# Tuning a minibinder against a DUF4442 domain-containing protein

The target is a DUF4442 domain-containing protein: MPFDPVSQTKHLSPKLRLPVLNTLLTIGIPFNKGLGLRLYEFTEKKVVVKSLPKRRRRNHVGGAHACALALLGEYPAGLLVAQQFPFSDYRIIIGELKVEYEKQGRGILFSEVEAPASWPDFDEQSDDLWIPLKTTIYNEKREIVARVETRWQIKPWSKVRKKPS

The starting minibinder is: SNRELVERGIRALERDFEERFRRVEARVRRLGRELGVSPEEVDRVLRRIKRGFDAELEAAIRRLRELAERYS

The two are predicted to dock like this:
Amino acid sequence: MPFDPVSQTKHLSPKLRLPVLNTLLTIGIPFNKGLGLRLYEFTEKKVVVKSLPKRRRRNHVGGAHACALALLGEYPAGLLVAQQFPFSDYRIIIGELKVEYEKQGRGILFSEVEAPASWPDFDEQSDDLWIPLKTTIYNEKREIVARVETRWQIKPWSKVRKKPS
Amino acid sequence: SNRELVERGIRALERDFEERFRRVEARVRRLGRELGVSPEEVDRVLRRIKRGFDAELEAAIRRLRELAERYS
Repeated sequence: MPFDPVSQTKHLSPKLRLPVLNTLLTIGIPFNKGLGLRLYEFTEKKVVVKSLPKRRRRNHVGGAHACALALLGEYPAGLLVAQQFPFSDYRIIIGELKVEYEKQGRGILFSEVEAPASWPDFDEQSDDLWIPLKTTIYNEKREIVARVETRWQIKPWSKVRKKPS
Repeated sequence: SNRELVERGIRALERDFEERFRRVEARVRRLGRELGVSPEEVDRVLRRIKRGFDAELEAAIRRLRELAERYS
């Protein structure tokens, strides 16, 4: 079974679900270490990630690095997808990441994504599914810092190309 | 021999997963204390997490053995 912390924590008590999920993600994704990422809201309809202004996040002028903002945008989107399409059942790969930077990201930042009104289904003619998501990054004053668009390729593991032989 | 290489690889995987679980365990026990969650509930949570780690390890071992078989 692949790494699937969302499924592992789905039925935990309300007090523990988010802190335990955050722990599993922090230890399980070393690239994200030191960026102060914390799940703030995590429902089937909405994911919000809080980003603390850690030193590792800083650019050369004291704001959030452009790549840290990109990561902050894709992180909640990937988790939202993982609630609908568990990692244990699907290979989920980000295929496109677009960021429009509107102002410097200072202080605590929030990255928010909402589920689409309906999730698309696999059709009879395709082995994969593509899902576009829009994420907004804003500061404590609720000013937009960046707008992030992602596209996610979803493929059941049974349809993933076999290993070379 | 391929058998010796595979066995060393399996032991390395086991050590890596054990170390990762110990780090998770320490933090989850700290969270339980800080949030006022009973030790019994924390133990249940950790047993569930451990089952996930064990399943992930079993899959990694299976993949290692499959690769060794194909290149022997």

All structures and outcomes here are computed, so each verdict reflects a predicted interface and not a laboratory measurement.

## The second helix, near target Gln8 and Ser13

Round 1 makes the substitution Arg48Asn in the binder's second helix, where the arginine grazes target Gln8, His11 and Leu12. The variant is expected to be a weaker binder, and the starting design stands. Asn48 keeps only a faint contact with Gln8, and binder Ala55 loses its packing against target Met1. Asparagine may be too short to engage this patch.

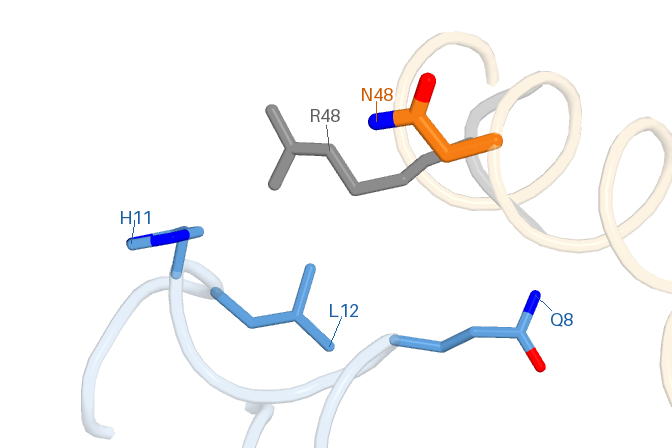
Arg48Asn near target Gln8, His11 and Leu12, with the old side chain in gray, the new one in orange and target residues in blue. Each close-up shows one of several predicted models, with close polar atoms joined by dashes; a bond that most other predictions lack is treated as absent in the text.

Round 2 replaces the same loosely engaged arginine through Arg48His. This design is expected to be a stronger binder and becomes the best design so far. His48 forms a hydrogen bond to the backbone of target Gln8, suggesting that its ring positions a polar group better than arginine or asparagine does.

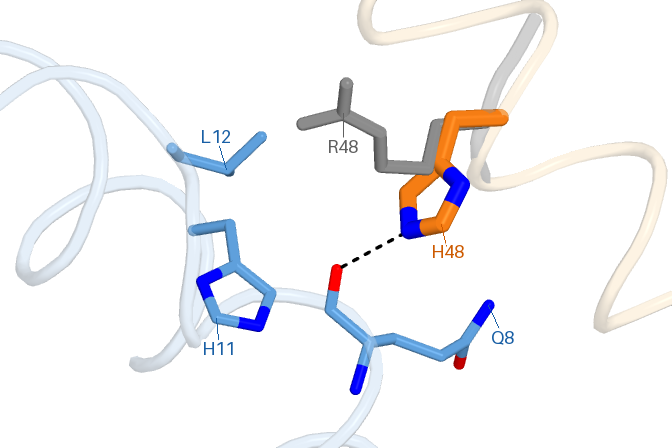
Arg48His beside target Gln8, His11 and Leu12.

Round 3, His48Tyr, puts a larger ring in place of that hydrogen-bonding histidine. A weaker binder is expected, so His48 stays. Tyrosine rests against target Gln8 without bonding to its backbone, and packing alone seems a poor substitute.

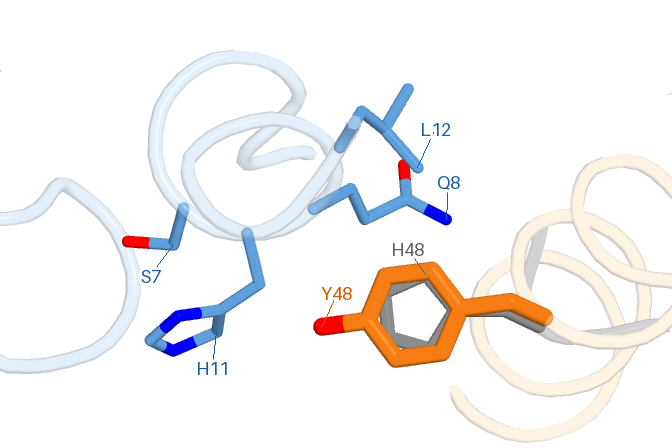
His48Tyr with target Ser7, Gln8, His11 and Leu12.

Binder Glu41 hydrogen-bonds to target Ser13 and lies against Leu16. Round 4 tests Glu41Val, which is expected to be a far weaker binder and is dropped. The binder can no longer be placed reliably on the target, so there are no new contacts to read. Valine's side chain cannot hydrogen-bond, making the loss of the Ser13 link a plausible cause.

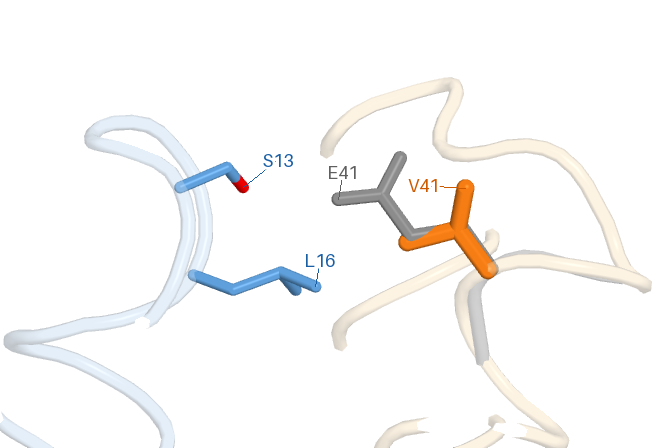
Glu41Val, laid onto the earlier design's pose, with target Ser13 and Leu16.

## Along the second helix, from target Met1 to Leu24

Round 5 introduces Ala55Leu where the binder's alanine has been in contact with target Met1. Predicted binding is about the same, and Ala55 is retained. Leucine also packs against Met1, and the two backbones share a hydrogen bond, but extra contact with a possibly mobile chain end appears to add little.

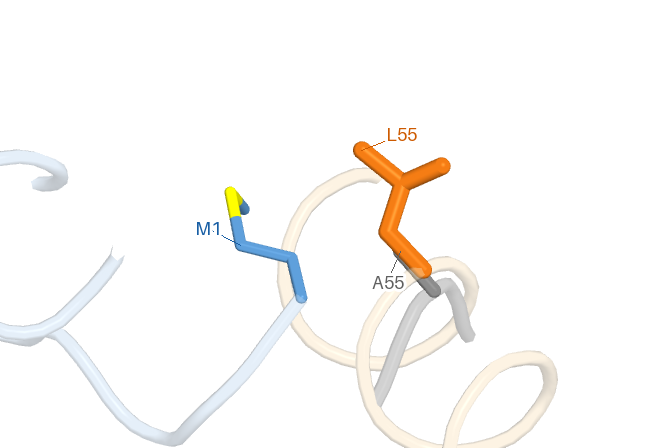
Ala55Leu next to target Met1.

Round 6, Glu41Asp, shortens the binder side chain that reaches target Ser13 and Leu16 by one carbon. The result is expected to be a much weaker binder, so Glu41 remains. As with valine, no trustworthy bound arrangement emerges. Aspartate keeps the negative charge, which suggests that this position needs glutamate's reach as well as its polar tip.

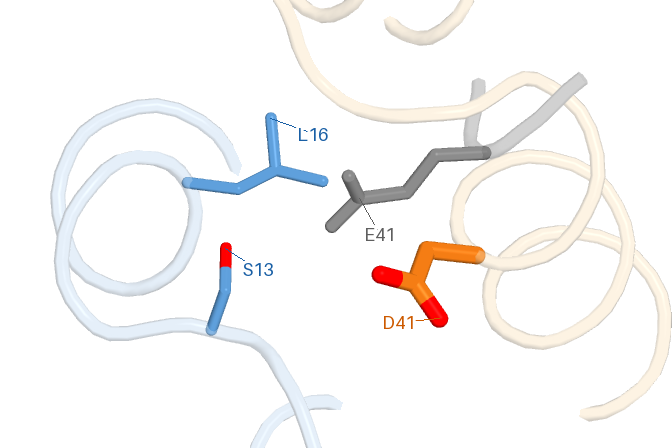
Glu41Asp with target Ser13 and Leu16.

In round 7, Glu56Met changes a binder residue that leans on target Phe3. This variant is expected to be a far weaker binder and is set aside. Methionine still meets Phe3 and would ordinarily suit an aromatic neighbor, so the contacts do not explain the loss.

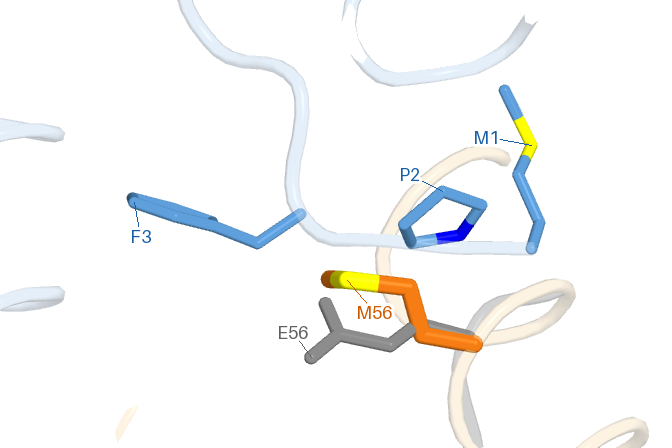
Glu56Met alongside target Met1, Pro2 and Phe3.

Round 8 makes Ile49Leu, at a binder position whose backbone hydrogen-bonds to target Gln8. The design is expected to be a stronger binder, and Leu49 joins His48 in the best design so far. The hydrogen bond from position 49 is no longer seen, and leucine only brushes target Gln8, Val20 and Leu24. Such light contacts hardly explain the gain. One possibility is that leucine, which branches farther from the backbone, sits more comfortably in the helix.

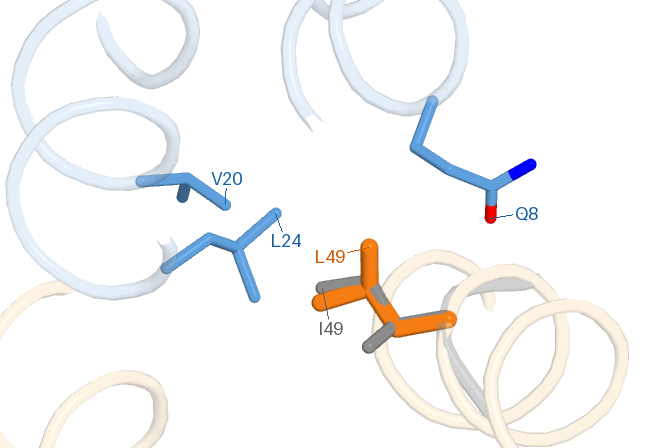
Ile49Leu among target Gln8, Val20 and Leu24.

Binder Gly52 lies just within reach of target Met1 and Gln8, and round 9 adds a methyl group with Gly52Ala. The prediction is for a weaker binder, so glycine stays. Yet contacts are gained: Ala52 packs against target Phe3 and Gln8, binder His48 makes a new hydrogen bond to Gln8, and binder Phe53 meets Phe3. The methyl may disturb a close fit, though the contacts themselves show no cause.

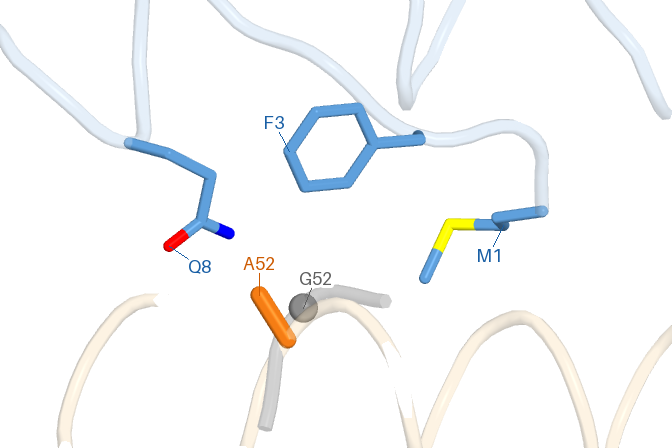
Gly52Ala facing target Met1, Phe3 and Gln8.

## Around target Pro19 and the chain ends

Round 10 tries Leu31Ile in the binder's first helix, where leucine sits against target Pro19. Expected binding is essentially unchanged, and Leu31 is kept. Isoleucine makes the same contact, so either hydrophobic shape seems adequate.

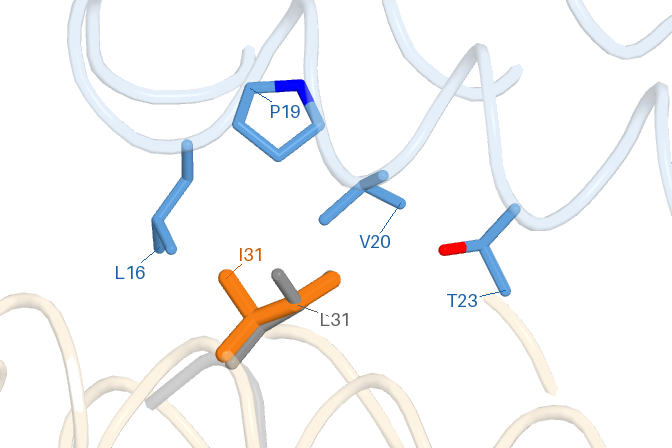
Leu31Ile with target Leu16, Pro19, Val20 and Thr23.

Round 11, Ala59Ser, adds a hydroxyl to a binder side chain that touches target Met1. The variant is expected to bind about as well and is not carried forward. Serine preserves the contact, probably because it is nearly as small as alanine.

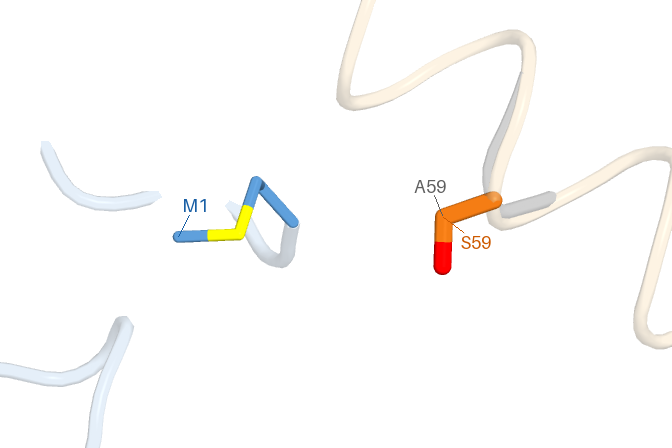
Ala59Ser beside target Met1.

Near the binder's C-terminus, Arg70 has no lasting contact with the target. Round 12 tests Arg70Trp, which is expected to be neither a stronger nor a weaker binder, leaving Arg70 in place. Tryptophan reaches target Lys163 and Pro164, while binder Ala55 gains a backbone-to-backbone hydrogen bond with target Met1. These contacts all involve the target's chain ends, which may be too flexible to offer much grip.

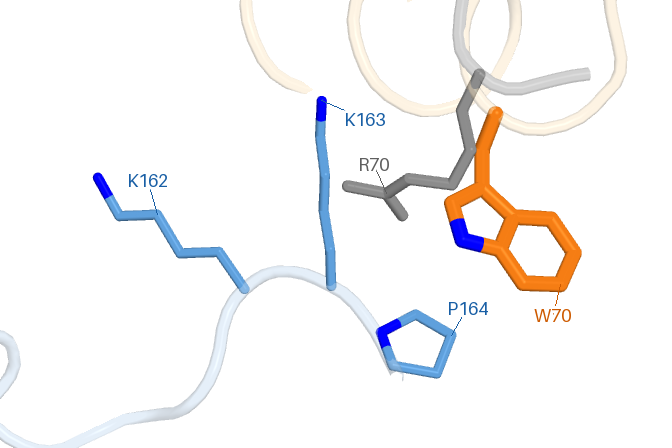
Arg70Trp near target Lys162, Lys163 and Pro164.

Round 13 applies Tyr71Leu to the next binder residue, which also lacks a steady partner on the target. Predicted binding holds level, and Tyr71 remains. Leucine finds no steady partner either, so this position probably lies outside the working interface.

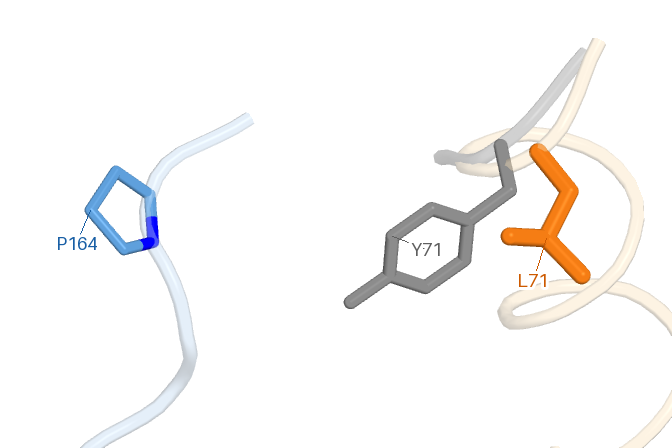
Tyr71Leu with target Pro164.

## The target surface from Lys15 to Ile27

Binder Phe53 rests on target Leu24, and round 14 enlarges its ring with Phe53Trp. A far weaker binder is expected, and the substitution is discarded. Tryptophan makes only glancing contact with target Gln8, Leu24 and Ile27. The bulkier ring probably cannot settle where phenylalanine fits.

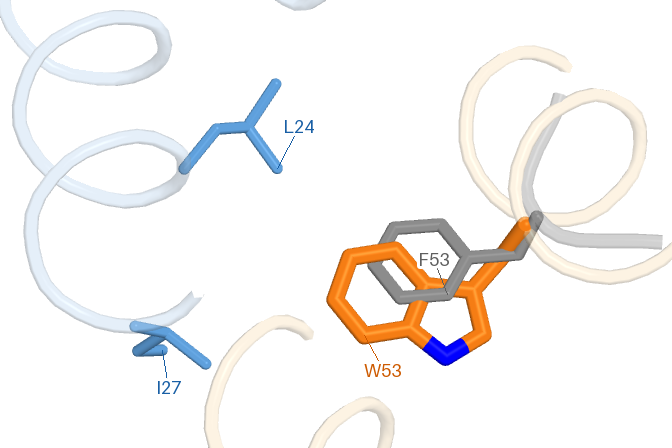
Phe53Trp opposite target Leu24 and Ile27.

Round 15 brings Arg20His to the binder's first helix, where arginine lies along target Ile27. This design is expected to be a much weaker binder, so Arg20 is retained. Its placement on the target is too uncertain to assign contacts. Arginine's long hydrocarbon stem may cover Ile27 in a way that the shorter histidine cannot.

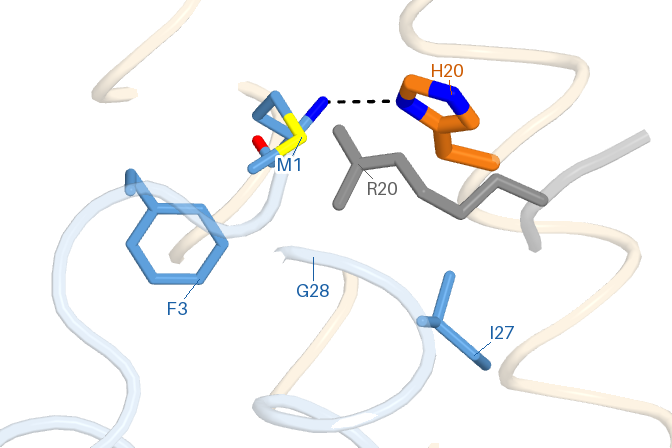
Arg20His with target Met1, Phe3, Ile27 and Gly28.

In round 16, Leu35Arg changes a binder residue whose backbone hydrogen-bonds to target Lys15. The variant is expected to be a comparable binder, and Leu35 stays. Arginine packs against target Pro19 while the Lys15 bond drops out, so the two changes may roughly cancel.

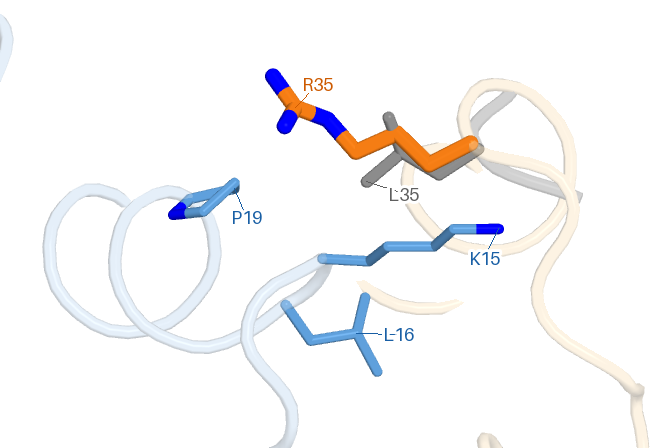
Leu35Arg near target Lys15, Leu16 and Pro19.

## The whole interface

The best design overall carries Arg48His/Ile49Leu: SNRELVERGIRALERDFEERFRRVEARVRRLGRELGVSPEEVDRVLRHLKRGFDAELEAAIRRLRELAERYS

It is expected to be a far stronger binder than the starting design, and its interface is predicted with confidence.

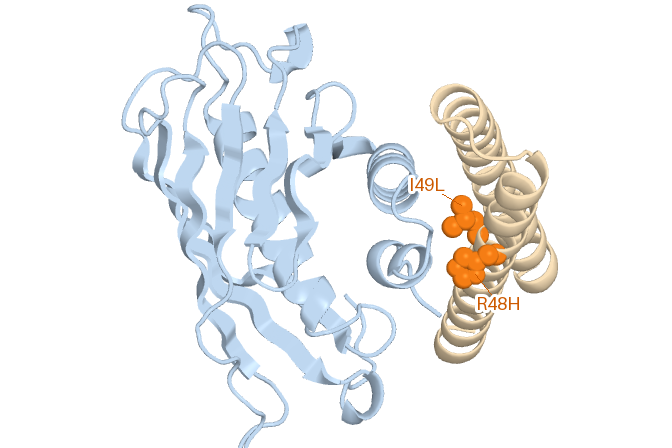
The final complex, with the target in pale blue, the binder in pale orange and the Arg48His/Ile49Leu side chains as orange spheres.

The predictions favor a binder that covers the hydrophobic residues of the target's N-terminal region. From the binder's first helix, Arg20, Arg23 and Val24 gather around target Ile27, while Val28 meets target Val20 and Leu31 meets target Pro19. Binder Val37, Val45 and Phe53 continue the coverage over target Leu16, Leu12 and Leu24, respectively. Well-placed hydrogen bonds accompany this packing, from binder Glu41 to target Ser13 and from binder His48 to the backbone of target Gln8.

Among the binder side chains tried, the predictions most strongly favor keeping the long arginine at 20, the full reach of glutamate at 41, the phenylalanine ring at 53 and, for unclear reasons, glutamate at 56. They also prefer a hydrogen-bonding histidine at 48, leucine over isoleucine at 49, and glycine at 52. Positions 31, 35, 55, 59, 70 and 71 each tolerate the one alternative tested, with no predicted gain.

The predictions argue against shortening binder residues 20 or 41, enlarging 52 or 53, and trading the polar groups of His48 or Glu56 for packing alone. Extra contact with the very ends of the target chain brings no expected benefit, and a precise fit around target Gln8, Ser13, Leu24 and Ile27 appears to matter more.